# Reshaping a minibinder against a Roseovarius Hint domain protein

The target, a Hedgehog/Intein (Hint) domain-containing protein from Roseovarius: MKPALARQDARLPSLNVAEHQAGLLGGALIMTLDGEMRVSDLRPGSRVITRDSGMAVLRAVRHRRVTGRAVRIKASSLGHNRPERDATLPAGQPVLVRDWRAKALFGAEQALVPAERLVDGEFVTLHDNATMTLYELEFDTPHVLYVDGLEVASHLGNHTTT

The starting minibinder, 93 residues long: QKIIIPGSMNVKQSRKESRSIVRRFLKKNEKNKKSERVKEVKKLYKDILKILKKIERAINEGDYEEEEKATIKFLRLFRKLYRIVEEDEEENQ

Here is the predicted structure of the unmutated complex.
């Protein structure tokens, strides 16, 4: 006897974000009130420019070395001249897309999408077993940041809600 | 605020969007039905519909490897379609 057919949303496979790493490379350039800075140069108190809130103050920064899936995005391949230069992200890093991809994939004008879901094999490529030093940027709330000209979500850590 | 991470692509919406862009292009080009550009768009649309069926089946069967492969192909096909339509619109401004 097969299991019952009561499973809902079987057509909605979950994005396995927990299995794929997120974070930013230390050499990536992030927009701050003090200009573009390397992610590795950020410190608690850094005033980071956000798309959603203007400015946010960095509360903590952590980094770790990981091996996993990386996504390389060629300059200008995501529309609106984004990224401004070739960029590399871990596969689970959410990226804001505002071009044809948002409509094509989700019927939306924009979507926050893990980098691995944007792979096309040509301009956005997947690389297995990449070694990366990933920086996790913690703010009071998640924000959308400007990194190498991409619009990227800050890391989804374990946030306590009030 | 929470980050909204969508699940798999929305195949129903993808099909709807694909149909919309093709209909707009074909209406704009109704006097040039035999052009190579029109032939190419029609072929791309057929291939997109085929790959969307594969994606839908992969999702329903829980075949994540096939879903990933088919989604990559969908994005390649849709980019080609989008570029043809965009170039046509620019030439006819």
């Amino acid at each position: 006897m097969k299991p019952a057919l009561a499973r809902q949303d079987a057509r909605l496979p979950s994005l396995n974000v927990a299995e794929h790493q997120a974070g930013l490379l230390g050499g990536a350039l992030i927009m701050t009130l003090d200009g573009e800075m390397r992610v590795s140069d950020l410190r608690p108190g850094s005033r980071v420019i956000t798309r959603d809130s203007g400015m946010a103050v960095l509360r903590a920064v952590r980094h770790r070395r990981v091996t996993g899936r990386a996504v390389r995005i060629k300059a200008s391949s995501l529309g609106h001249n984004r990224p401004e230069r070739d960029a590399t992200l871990p596969a689970g890093q959410p990226v804001l897309v505002r071009d044809w991809r948002a409509k094509a994939l989700f019927g939306a004008e924009q979507a926050l999408v893990p980098a691995e879901r944007l792979v096309d094999g040509e301009f956005v490529t997947l690389h297995d077993n990449a070694t990366m030093t990933l920086y996790e940027l913690e703010f009071d709330t998640p924000h959308v940041l400007y990194v190498d000209g991409l619009e990227v979500a800050s890391h989804l850590g374990n946030h306590t809600t009030t | 605020q929470k980050i909204i991470i969508p699940g798999s692509m929305n195949v129903k919406q993808s099909r709807k969007e694909s149909r919309s862009i093709v209909r707009r292009f074909l209406k704009k080009n109704e006097k040039n039905k035999k052009s190579e550009r029109v032939k190419e768009v029609k072929k791309l649309y057929k291939d997109i519909l085929k790959i969307l069926k594969k994606i839908e089946r992969a999702i329903n069967e829980g075949d994540y490897e096939e879903e990933e492969k088919a989604t990559i192909k969908f994005l390649r096909l849709f980019r080609k379609l989008y570029r043809i339509v965009e170039e046509d619109e620019e030439e006819n401004q």

The site centres on a helical stretch of the target carrying Trp100, Ala104, Leu105 and Phe106. Nearby lie a strand containing Leu112, a short helix with Glu116 and Arg117, and an acidic loop with Asp120 and Glu122. The binder meets this surface with its N-terminal loop and its first and third helices.

All structures and binding outcomes here come from computation, not from measurement. Each candidate is compared with the parent, the best design so far, and its swaps carry forward only if it becomes the new parent.

## F74W

Binder Phe74, on the third helix, packs against target Ala104 and Leu105. Tryptophan brings a large predicted loss, and the candidate has no reliable pose. The bigger ring probably does not fit.

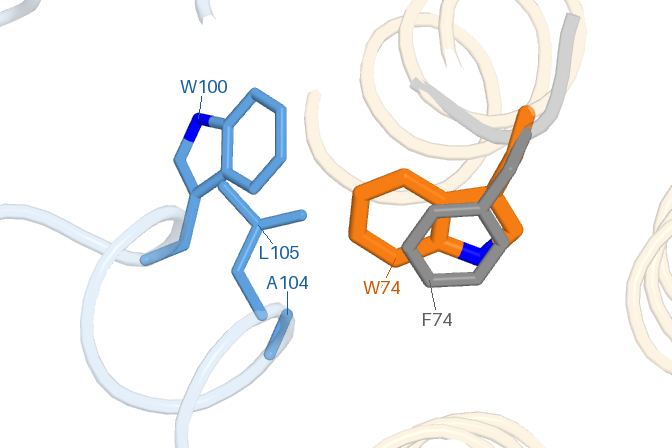
F74W beside target Trp100, Ala104 and Leu105, with the old side chain gray, the new one orange and target residues blue. Only one of the repeated predictions is pictured each time, with dashes for its possible hydrogen bonds; some don't hold up in repeat predictions, and the text doesn't count them.

## S14T

Ser14, on the binder's first helix, hydrogen-bonds to the backbone of target Ala104. The threonine candidate is predicted to bind far more weakly. It keeps that bond and packs on Ala104, but the pose shifts and binder Phe74 loses its own Ala104 contact. Even one extra methyl seems to crowd this spot.

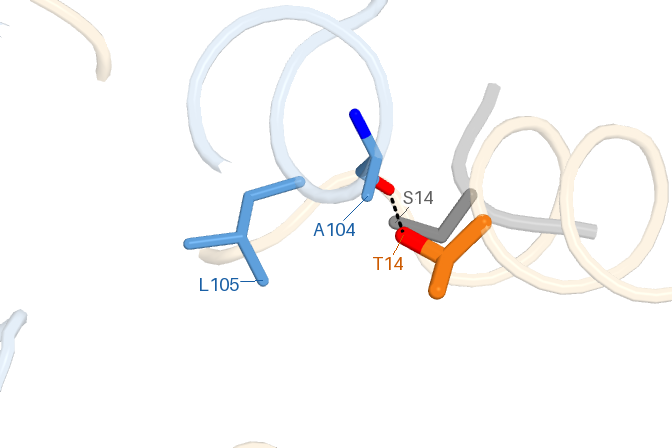
S14T with target Ala104 and Leu105.

## Q13P

Next door, binder Gln13 rests on target Phe106 and Gly107. With proline, the predicted effect is strongly negative, and no dependable pose emerges. Proline lacks an amide hydrogen and restricts the backbone, so it may distort the start of the helix.

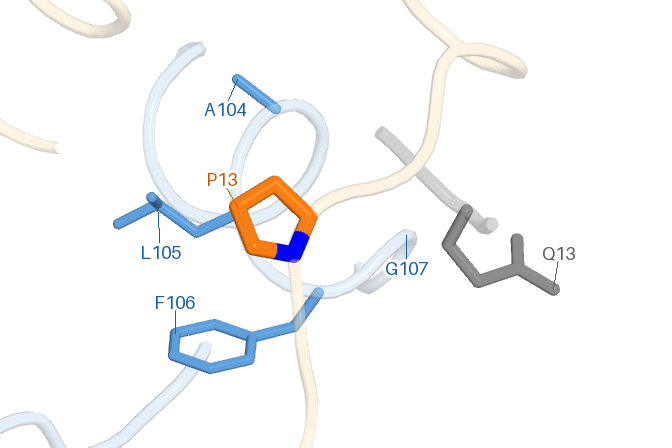
Q13P laid onto the parent's pose, near target Phe106 and Gly107.

## G7N

Gly7, in the binder's N-terminal loop, only grazes target Phe106 and Arg117. Asparagine gives a predicted gain, and this candidate becomes the parent.

Asn7 makes no consistent target contact, but the pose shifts. Binder Ile3 reaches target Leu96, Ile4 pairs its backbone with target Leu112, and Ile5 packs on that same leucine. Replacing a flexible glycine may settle the loop, though these contacts also appeared with S14T and cannot be the whole explanation.

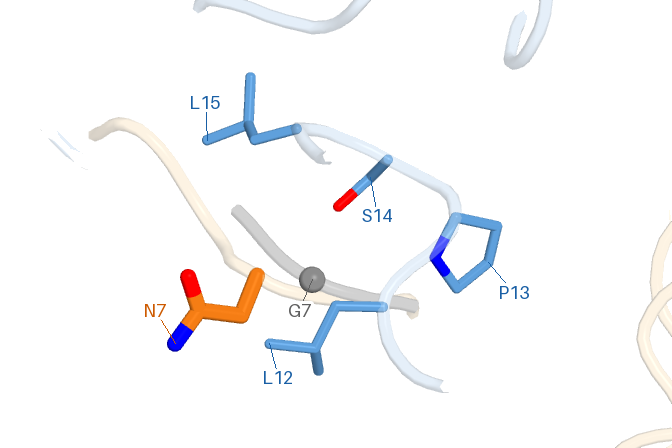
G7N with target Leu12, Pro13, Ser14 and Leu15.

## N7E/E17N/I72S

In the binder, Asn7 has no lasting contact, Glu17 packs on target Lys103, and third-helix Ile72 lies on target Val119 and Asp120. Predicted binding is essentially unchanged.

Glu7 makes a backbone hydrogen bond to target Arg117, Asn17 still touches Lys103, and Ser72 hydrogen-bonds to the backbone of Val119 and Asp120. Binder Ile5 and Gln13 lose some packing, so gains and losses may cancel.

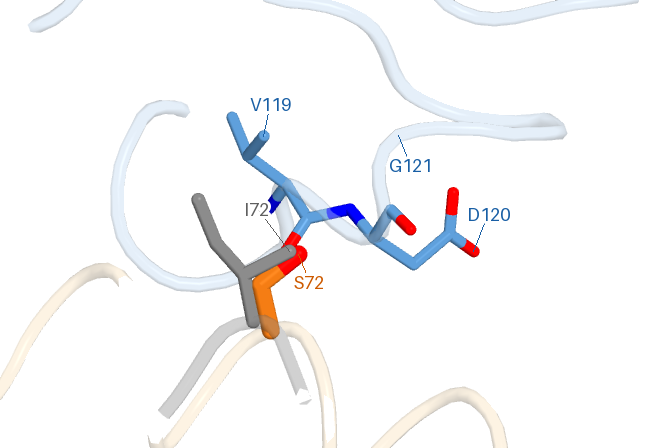
I72S with target Val119, Asp120 and Gly121.

## I5D

Binder Ile5 packs on target Leu15 and Leu112. The aspartate candidate underperforms in silico. Asp5 hardly reaches Leu112, and binder Pro6 comes away from target Ala111 and Val113. A short, charged side chain is probably a poor partner for these leucines.

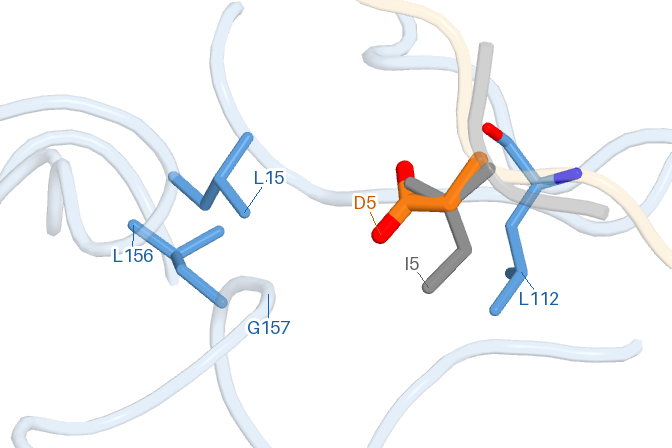
I5D with target Leu15, Leu112 and Leu156.

## M9I/Y64E/E68V

Met9, in the binder's loop, packs on target Leu105. On the third helix, Tyr64 has no regular contact in this parent, while Glu68 forms a salt bridge with target Arg69 but sits near the like charge of target Glu116. Together the swaps produce a large predicted loss.

Ile9 still touches Leu105, but neither Glu64 nor Val68 engages the target. The pose moves, and the binder's loop loses packing on target Leu15, Phe106 and Val113. This candidate cannot tell us which swap costs most.

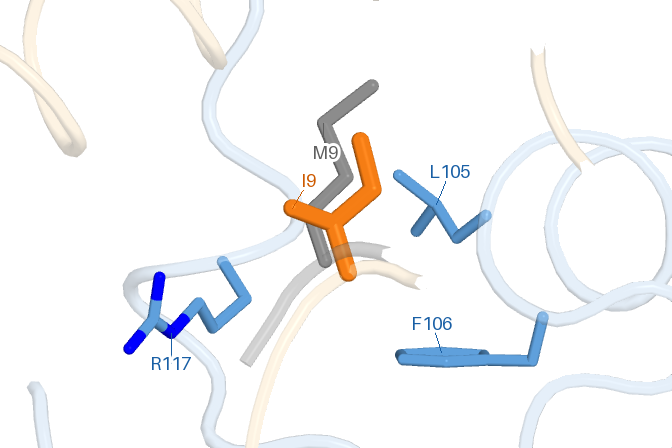
M9I with target Leu105, Phe106 and Arg117.

## S14E

Here glutamate replaces binder Ser14, the hydrogen-bond partner of target Ala104. Predicted binding is much weaker, with no trustworthy pose. Taken with the threonine result, this suggests there is room for little more than serine against the target's backbone.

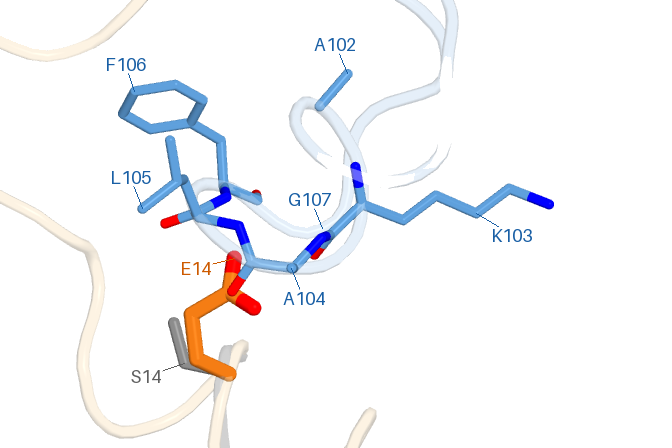
S14E laid onto the parent's pose, beside target Lys103, Ala104 and Leu105.

## Q13A

Binder Gln13, lying against target Phe106 and Gly107, is cut back to alanine. The candidate is predicted to bind more tightly and takes over as parent, keeping G7N.

Ala13 only brushes those residues, so the glutamine's packing appears dispensable. Farther off, binder Arg76 gains contact with target Asp120. Alanine favors a helix where proline disrupts one, which could account for both results at this position.

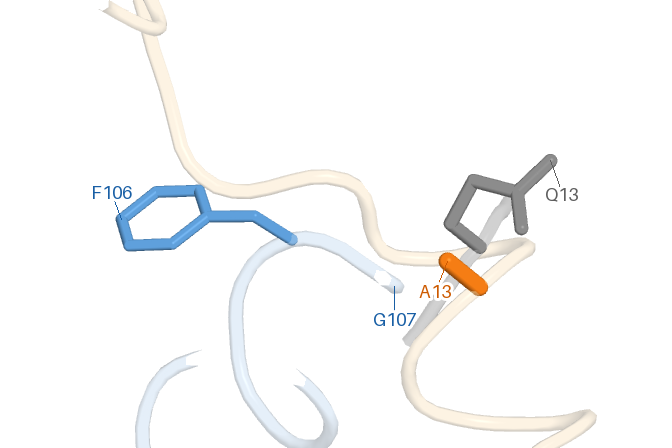
Q13A with target Phe106 and Gly107.

## K53D

Lys53, on the binder's second helix, has no stable contact with the target. Reversing its charge leaves predicted binding about the same. Asp53 is also clear of the interface. The contact between binder Arg76 and target Asp120 disappears, evidently at little cost.

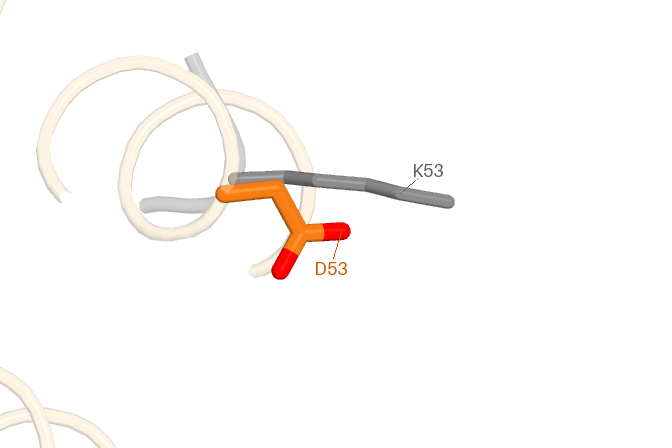
K53D, with no target residue close enough to draw.

## M9I

This time binder Met9, on target Leu105, is swapped alone. The predicted effect is negative. Ile9 retains the contact, but the pose shifts, pulling binder Ile3 off target Leu96 and Gln110, and binder Ile4 off target Ala108. A side chain that branches near the backbone may fit this loop less well than flexible methionine.

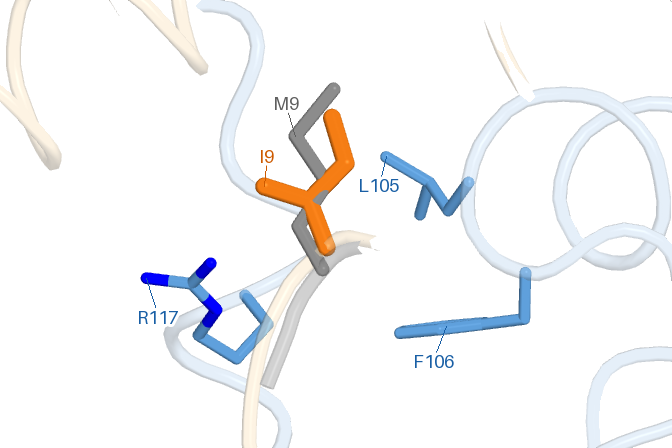
M9I on its own, with target Leu105, Phe106 and Arg117.

## M9Q/F74L/Y82F

All three binder residues face the target's central helix: Met9 on Leu105, Phe74 on Ala104 and Leu105, and Tyr82 on Trp100. The candidate underperforms badly in silico.

Gln9 packs on Leu105 and hydrogen-bonds to its backbone, and Phe82 stays on Trp100. Leu74 no longer reaches Ala104, however, and binder Ile5 leaves target Leu112. Poorer hydrophobic packing is a plausible cause, but no single swap can be blamed.

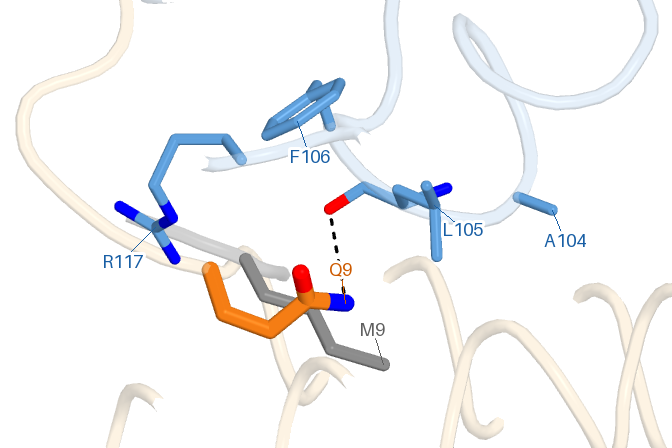
M9Q with target Ala104, Leu105, Phe106 and Arg117.

## S8K/E68L/I72S

Binder Ser8 skims target Phe106, Glu68 sits between target Arg69 and Glu116, and Ile72 covers target Val119 and Asp120. The combination yields a predicted gain, and all three swaps join G7N and Q13A in the parent.

Lys8 makes only glancing contact with target Phe106 and Arg117. Leu68 gives up the salt bridge and packs on target Glu116 and Arg117, while Ser72 hydrogen-bonds to the backbone of Val119. Binder Tyr64 now packs on target His20 and Glu116 and hydrogen-bonds to the latter. Removing the clash of like charges may let this end of the helix settle, though the credit belongs to the set.

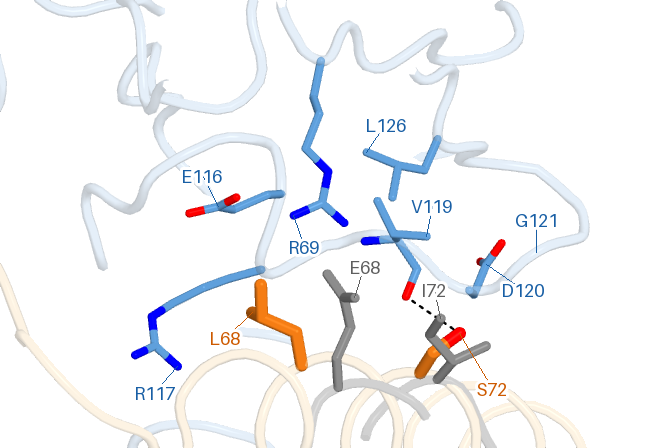
E68L and I72S with target Arg69, Glu116, Arg117, Val119 and Asp120.

## E65L

Binder Glu65, on the third helix, forms a salt bridge with target Arg69 in this parent. Leucine makes no appreciable difference to predicted binding. Leu65 finds no replacement contact, which suggests this peripheral ion pair contributes little.

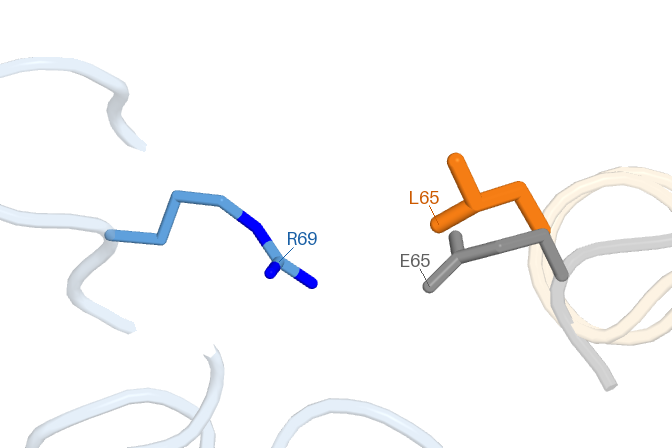
E65L with target Arg69.

## F74E

Glutamate now replaces the binder's Phe74 ring on target Ala104 and Leu105. Predicted binding is weaker. Glu74 scarcely touches either residue, so the swap likely trades useful nonpolar packing for a poorly placed charge.

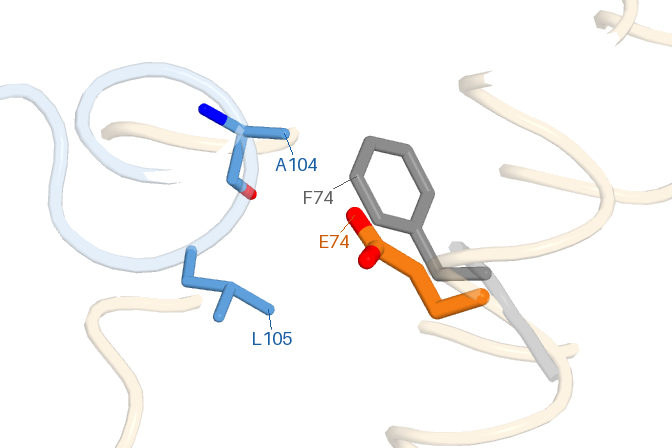
F74E with target Ala104 and Leu105.

## I5L

Binder Ile5 packs on target Leu112 in this parent. With leucine, the predicted effect is neutral. Leu5 keeps that contact, while hydrogen bonds to target Gln110 rearrange. Alongside the aspartate result, this suggests that hydrophobicity matters more here than exact shape.

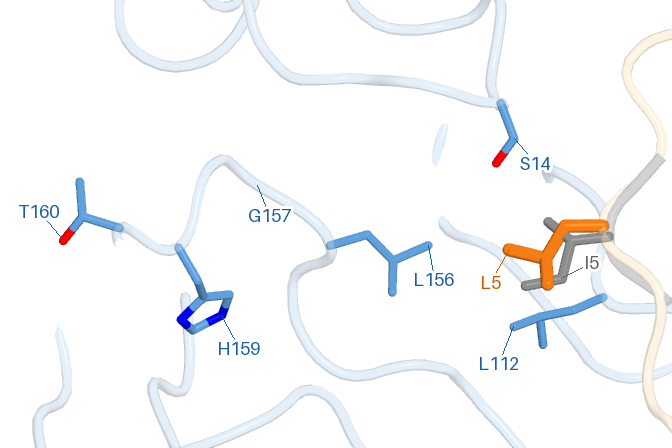
I5L with target Leu112, Leu156 and Gly157.

## Y82R

Binder Tyr82, late in the third helix, lies against target Trp100. The arginine candidate performs about like the parent in silico. Arg82 also packs on the tryptophan, where its long chain and flat guanidinium group can probably stand in for a ring.

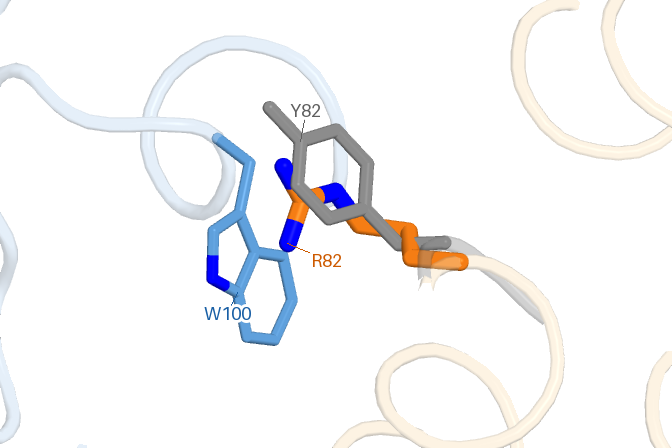
Y82R with target Trp100.

## The final design

The best design overall carries G7N/S8K/Q13A/E68L/I72S. It shows a large predicted gain over the start, and its interface is modelled with confidence.

Its sequence: QKIIIPNKMNVKASRKESRSIVRRFLKKNEKNKKSERVKEVKKLYKDILKILKKIERAINEGDYEEELKATSKFLRLFRKLYRIVEEDEEENQ

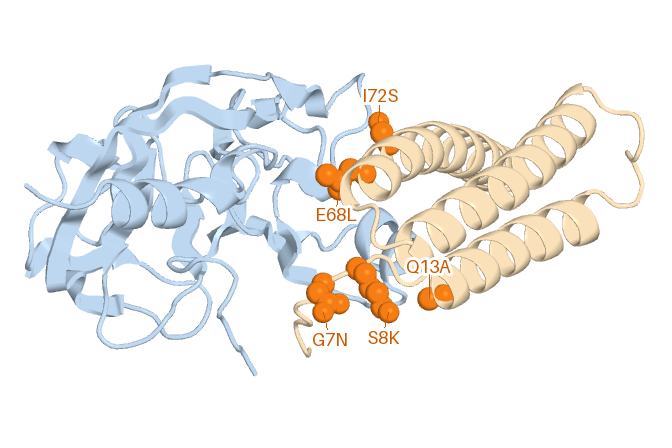
The final complex, with the target pale blue, the binder pale orange and the side chains that differ from the start as orange spheres.

## What this target wants from a binder

The predictions favor a close nonpolar fit around target Trp100, Ala104 and Leu105. Binder Met9, Phe74, Leu75 and Phe78 supply it, although the last two were never varied. Position 74 does best with phenylalanine and position 9 with methionine, while position 82 accepts tyrosine or arginine. On the first helix, the predictions favor alanine at 13 and a serine at 14 that bonds to the target's backbone.

The binder's N-terminal loop is modelled along the target's strand, with Ile4 pairing backbone to backbone and isoleucine or leucine at 5 covering target Leu112. Asparagine is preferred to glycine at 7. Leu68 and Ser72 are favored as a set with Lys8, placing a nonpolar side chain by target Glu116 and a hydroxyl by the backbone of target Val119. The untested salt bridges from binder Glu67 to target Arg117, and from binder Arg79 to target Asp120 and Glu122, appear in both the starting and final models.

In the binder, the predictions argue against proline at 13, threonine or glutamate at 14, isoleucine at 9, tryptophan at 74, and acidic residues at the hydrophobic positions 5 and 74.